# Side-chain changes in a nanobody modelled against a Myroides BIG2 domain-containing protein

The target is a BIG2 domain-containing protein from Myroides, and the sequence shown may be one domain of it. Its site consists mostly of β-strands, which offer exposed backbone along with small polar and aliphatic side chains.

Target sequence: MMKKVKVALVCAMVSMGLYSCNSDDNSSSGDGYEIVAKTSDNALINNIVVVEDGATETITELGKKEWSKSFSGKKVVAVSVTGGTVDAADKAGVLTLEVVKDGKVVKTSKADGSILVATISM

Starting nanobody: QVQLVESGGGLVQAGGSLRLSCAASGSISDIATYGWYRQAPGKQRELVAAIINDLFTIYADSVKGRFTISRGNAKNTVYLQMNSLSVEDTAVYYCAAGRIRDDGTTLDAGSWDYWGQGTQVTVSS

All structures and binding effects are computed, not measured. Numbering is sequential along each chain and follows no antibody scheme.

In the starting model, binder CDR3 residues 104–108 meet target S109 and the stretch from G113 to V117. Binder CDR2 residues I52, F56 and I58 cover target V49, S80, T82, V117 and T119, while framework L47 touches target I115. Each variant is made from the best design so far, called the incumbent, and compared with it.

## 1. L107→I

Binder L107 shares a backbone hydrogen bond with target I115 and rests against I115 and V117. In silico, the L107→I variant's affinity declines relative to the incumbent. The variant cannot be placed reliably on the target, so its contacts are unknown. Isoleucine branches closer to the backbone than leucine and may fit this hydrophobic patch less well. L107 stays.

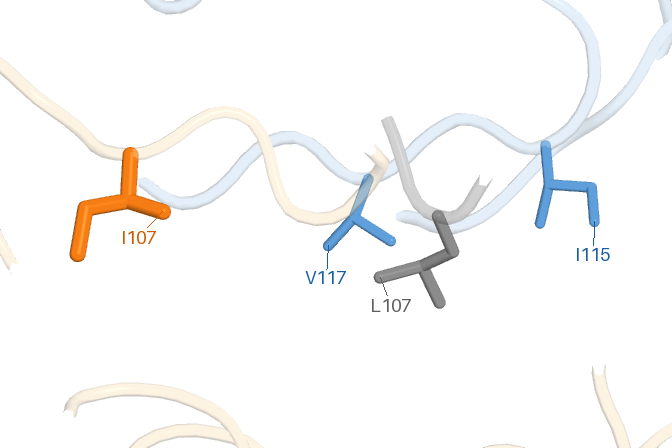
L107→I is overlaid on the earlier pose, with the old side chain gray, the new one orange and target I115 and V117 blue. Only one of the repeated predictions is pictured each time, with dashes for its possible hydrogen bonds; the discussion ignores those that don't recur across predictions.

## 2. F56→R, G104→P and T106→L

Binder F56 lies against target V49, S80 and T119. The G104 backbone hydrogen-bonds to target S109, and T106 to the target I115 backbone. In comparison to the incumbent, the binder carrying these changes shows a large predicted loss of affinity and is set aside.

No dependable pose emerges. Arginine brings charge to an uncharged patch, proline restricts the backbone and leucine lacks threonine's hydroxyl. Any of these could contribute.

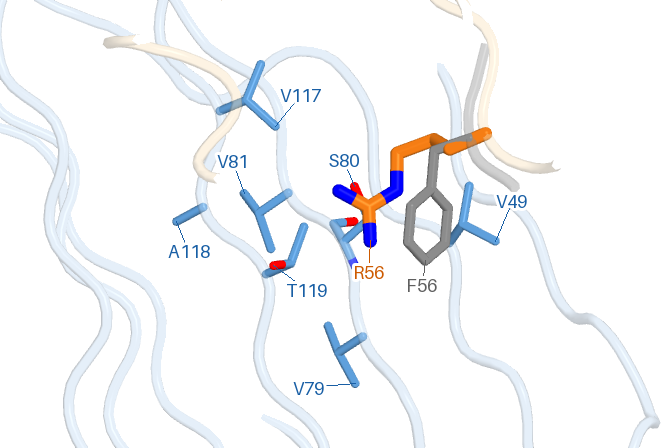
F56→R is overlaid on the earlier pose near target V49, S80, V117 and T119.

## 3. D108→G

Binder D108 sits against the target loop at G113 and S114 and hydrogen-bonds to the backbone of S114 and I115. D108→G is predicted to disfavor complex formation, so aspartate stays. The new arrangement is uncertain, but glycine has no carboxylate to accept bonds from backbone amides, which plausibly frees this end of CDR3.

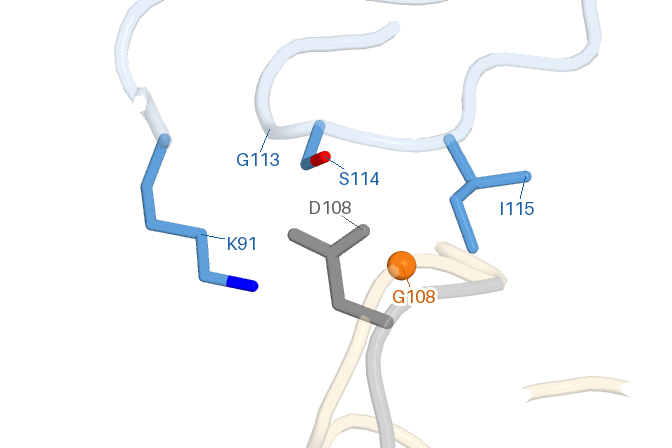
D108→G is overlaid on the earlier pose beside target K91, G113, S114 and I115.

## 4. F56→P, G104→L and D108→S

Binder F56 contacts target V49, S80 and T119, while G104 bonds to target S109 and D108 to the target backbone at S114 and I115. With these changes present, the binder's hold is expected to loosen, and the incumbent stands. The model settles on no clear pose. Proline may distort CDR2, leucine may crowd CDR3 or serine may be too short, but the effects cannot be separated.

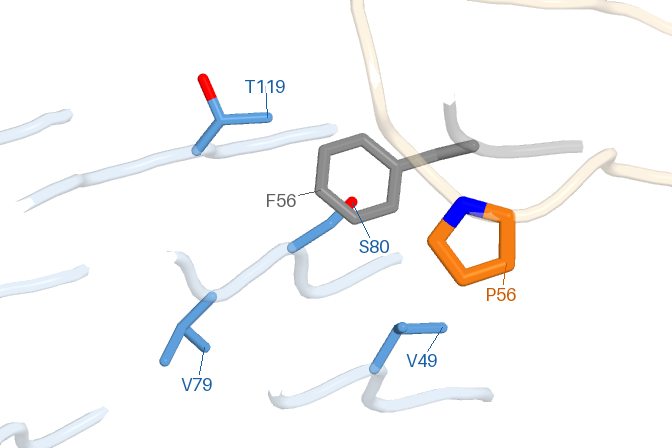
F56→P is overlaid on the earlier pose near target V49, V79, S80 and T119.

## 5. F56→I

This change replaces the binder ring lying over target V49, S80 and T119. In the model, the F56→I variant performs on par with the incumbent and is not adopted. The pose shifts: I56 touches target V49 and S80 but not T119, and binder D108 gains a hydrogen bond to target S114. A smaller hydrophobic group apparently suffices here.

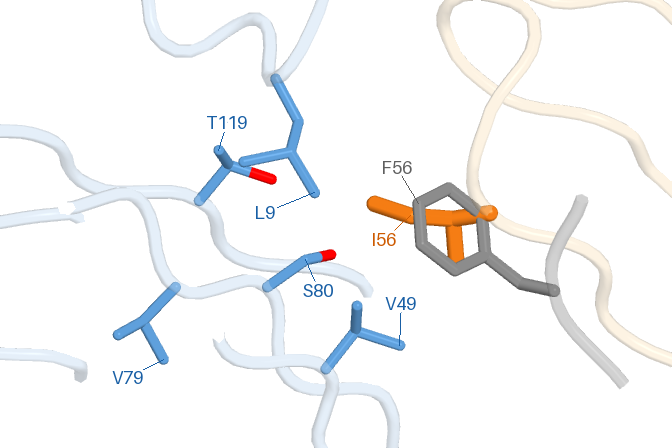
F56→I is shown with target residues including V49, S80 and T119.

## 6. N53→E

Binder N53 only grazes target T119. Judged against the incumbent, N53→E confers essentially no change in predicted binding, and N53 stays. E53 finds no lasting partner. Binder D102 and D108 gain hydrogen bonds to target S109 and S114 respectively, while F56 loses target T119 and D108 loses target G113. These small exchanges may cancel out.

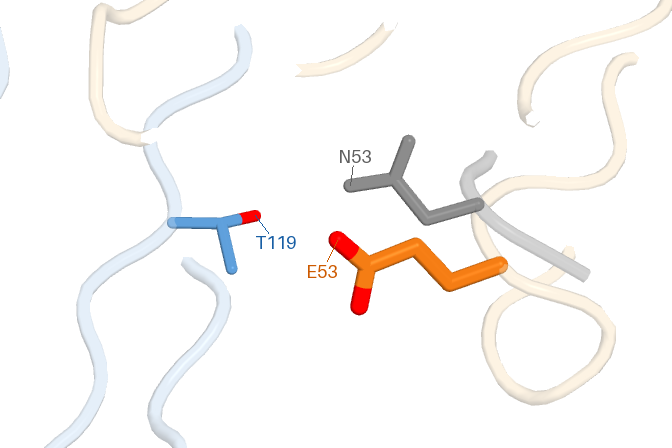
N53→E is shown with target T119.

## 7. G104→N, T105→W and D108→L

Binder G104 bonds to target S109, T105 pairs backbone to backbone with target V117, and D108 holds the target backbone at S114 and I115. In silico, this variant's affinity declines sharply relative to the incumbent, and it is dropped.

Its contacts cannot be assigned. Leucine cannot form aspartate's side-chain bonds, which fits the D108→G result, though the other changes may share responsibility.

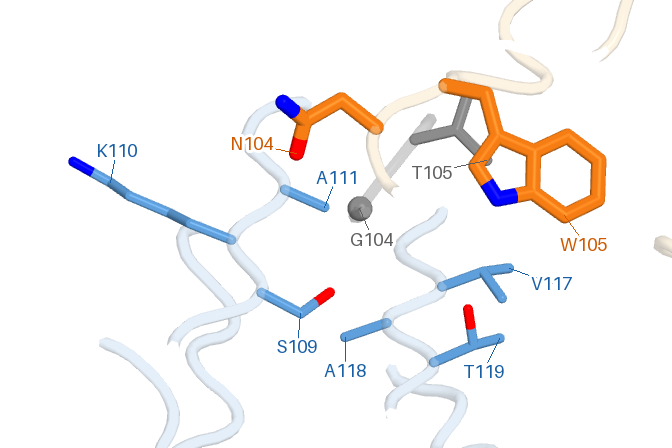
T105→W and G104→N are overlaid on the earlier pose near target S109–A111 and V117–T119.

## 8. G104→Q

Binder G104 reaches target S109 through its backbone. In comparison to the incumbent, the binder carrying G104→Q shows a computed loss of affinity, so glycine stays. No trustworthy pose is available. Glutamine has the same backbone bonding groups, so the cost may come from limited room or from a loop shape that glycine adopts more easily.

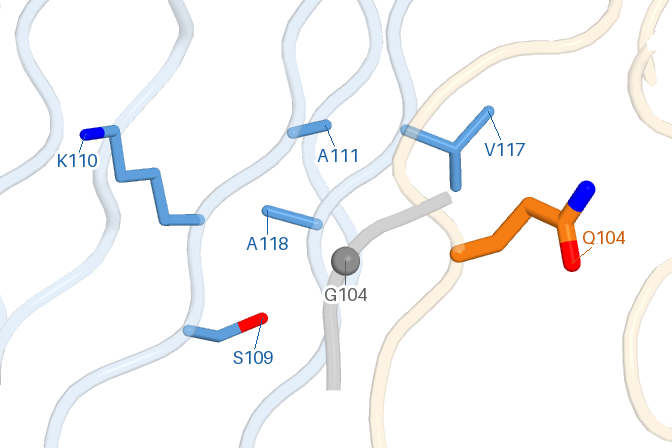
G104→Q is overlaid on the earlier pose near target S109–A111, V117 and A118.

## 9. F56→L, D103→N and D108→A

Binder F56 covers target V49, S80 and T119, D103 brushes target S109 and T119, and D108 engages target G113–I115. Together, the changes are predicted to disfavor complex formation, and none is kept. The binding geometry is unresolved. Loss of the D108 carboxylate is again a plausible cause, although this variant does not isolate it.

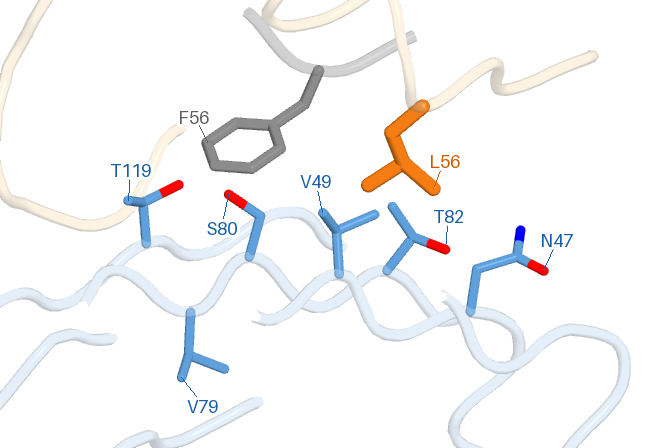
F56→L is shown with target residues including N47, V49, S80 and T82.

## 10. S111→G

Binder S111 lies in CDR3 without a persistent target contact. Provided S111→G is present, the binder's hold is expected to tighten, and this variant becomes the incumbent. G111 also lacks a stable partner, and binder F56 loses target T119, so the contacts do not explain the gain. Glycine may let CDR3 reach its bound shape with less strain.

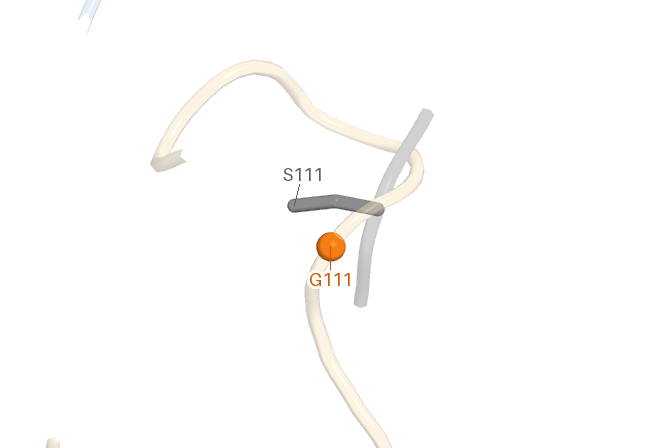
S111→G is shown, with no target residue near enough to draw.

## 11. F56→I

With G111 in place, binder F56 rests on target V49, S80 and T82. In the model, the F56→I variant performs on par with the incumbent, which is retained. I56 keeps those partners and also reaches target N47. As before, an aliphatic side chain seems to cover this patch about as well as a phenyl ring.

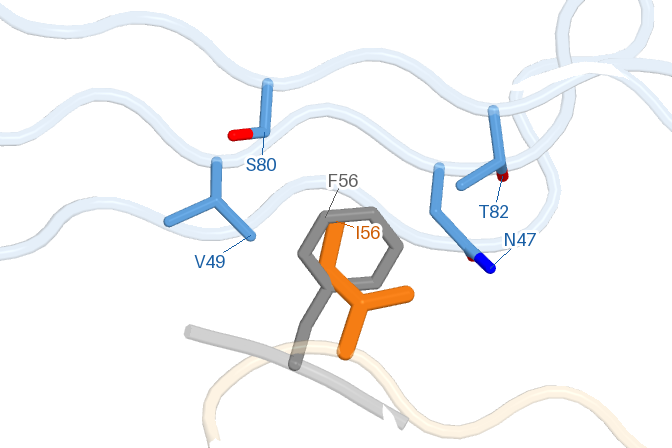
F56→I is shown with target N47, V49, S80 and T82.

## 12. T105→Y

Binder T105 meets target V117 through a hydrogen bond between their backbones. Judged against the incumbent, T105→Y confers improved predicted binding and is carried forward.

Y105 preserves that bond and also lies against V117. The pose shifts, bringing binder L55 onto target V49 and binder F56 onto target N47 and I48. The ring probably helps by burying the valine's nonpolar surface, and the added CDR2 contacts may contribute.

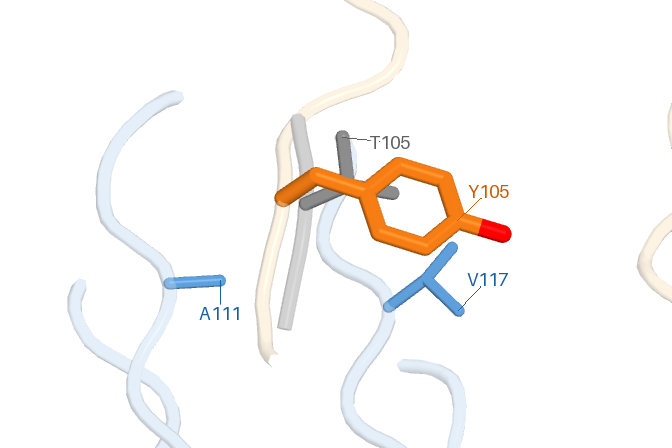
T105→Y is shown near target A111 and V117, with the old binder overlaid on the new pose.

## 13. F56→Y, G98→I and I100→V

Binder F56 now contacts target N47, I48, V49 and T82. In CDR3, G98 has no consistent target partner, and I100 touches target L9. In silico, this variant's affinity improves greatly over the incumbent, and all three changes are kept.

Y56 lies against target N47, V49, S80 and T82 and hydrogen-bonds to S80, while neither I98 nor V100 maintains a target contact. In the shifted pose, binder D103 and G104 gain hydrogen bonds to the target K110 backbone. Binder D102 loses its salt bridge to target K107 and its contacts with I120 and S121. Tyrosine may suit a patch that mixes nonpolar and hydroxyl groups, and the other changes may reshape CDR3, but none can be credited alone.

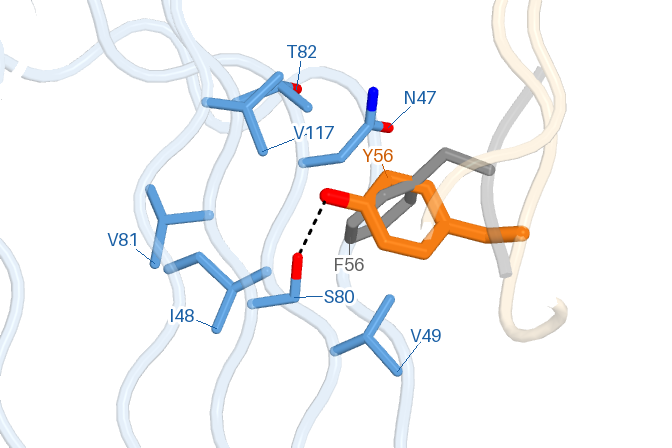
F56→Y is shown with target N47–V49, S80–T82 and V117.

## 14. D102→P

Binder D102 now makes only marginal contact with target T108. In comparison to the incumbent, the binder carrying D102→P shows no appreciable change in computed affinity, and D102 stays. P102 does not engage the target consistently. In this pose, the position appears to need neither charge nor much backbone freedom.

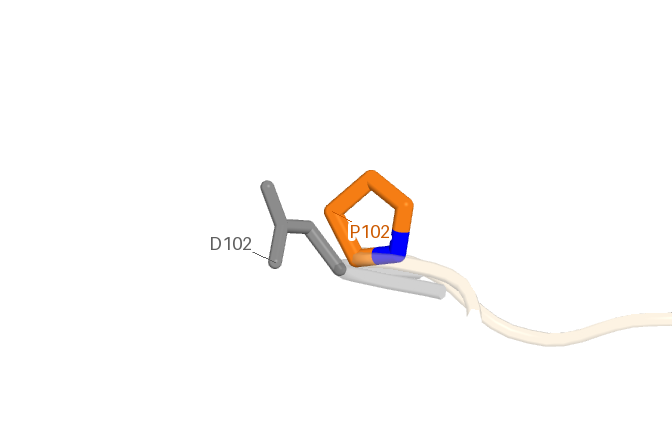
D102→P is shown, with no target residue within drawing range.

## 15. D103→S

Binder D103 hydrogen-bonds to the backbone of target K110. D103→S is predicted to leave complex formation largely unaffected and is not adopted. S103 merely skims target S109 and K110. The aspartate's bond may add little net stability, perhaps because water competes for it.

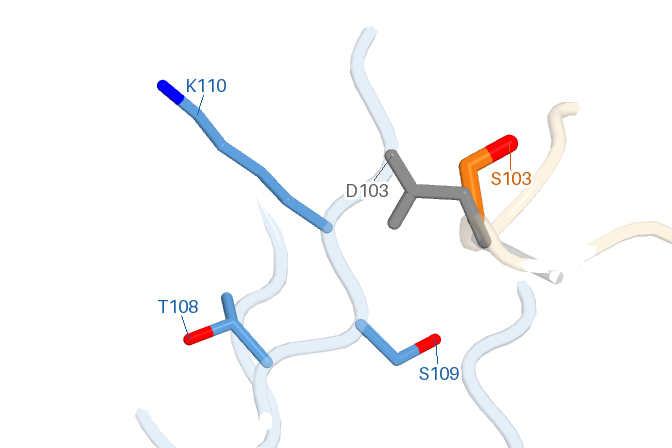
D103→S is shown with target T108, S109 and K110.

## 16. L107→I

Binder L107 still pairs with the target I115 backbone and nestles against I115 and V117. With L107→I present, the binder's hold is expected to loosen greatly, so leucine stays.

I107 keeps its I115 contacts but loses V117, and the pose shifts. Binder Y56 loses target V49 and its bond to S80, and N53 loses its bond to target T119. New polar contacts from binder D102 to target K107 and S121, and from D103 to target S109, do not compensate. Both tests of this change suggest that leucine's shape helps seat the binder.

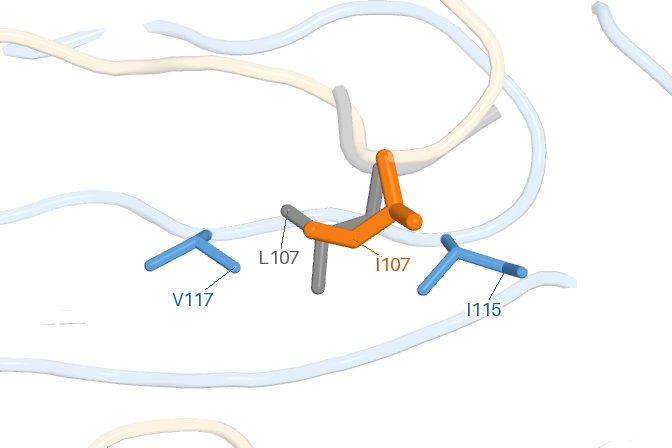
L107→I is shown with target I115 and V117.

## The best design and what the target favors

Variant 13 is the best design, with predicted binding far better than that of the start. It carries F56→Y, G98→I, I100→V, T105→Y and S111→G, and its interface is modelled with confidence.

Final nanobody: QVQLVESGGGLVQAGGSLRLSCAASGSISDIATYGWYRQAPGKQRELVAAIINDLYTIYADSVKGRFTISRGNAKNTVYLQMNSLSVEDTAVYYCAAIRVRDDGYTLDAGGWDYWGQGTQVTVSS

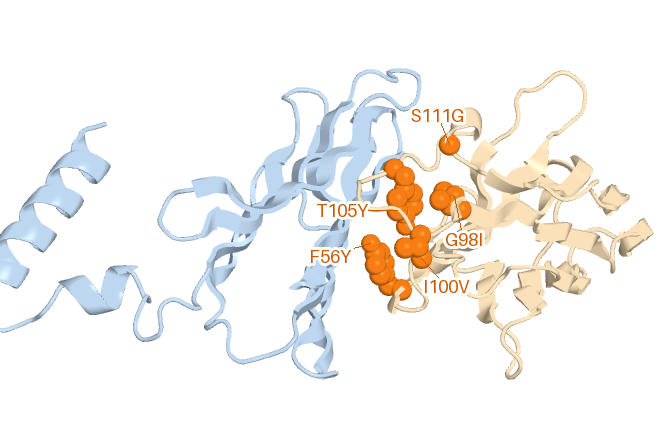
The final complex shows the target in pale blue, the binder in pale orange and side chains that differ from the start as orange spheres.

The predictions favor a CDR3 that pairs with the target backbone at I115 and V117 and covers their hydrophobic side chains. On the binder, this means glycine at 104, tyrosine over threonine at 105, leucine at 107 and aspartate at 108 to bond with the target backbone at S114 and I115. Binder T106 adds a hydrogen bond but is not tested alone. Glycine is also favored at 111, despite making no lasting contact.

Binder CDR2 covers the neighboring surface around target V49, S80 and T82. Position 56 accepts phenylalanine or isoleucine about equally, and the best prediction combines tyrosine there with I98 and V100. Binder positions 53, 102 and 103 each tolerate the single change tried. The predictions argue against β-branched isoleucine at 107, a bulky replacement for G104 and removal of the D108 carboxylate.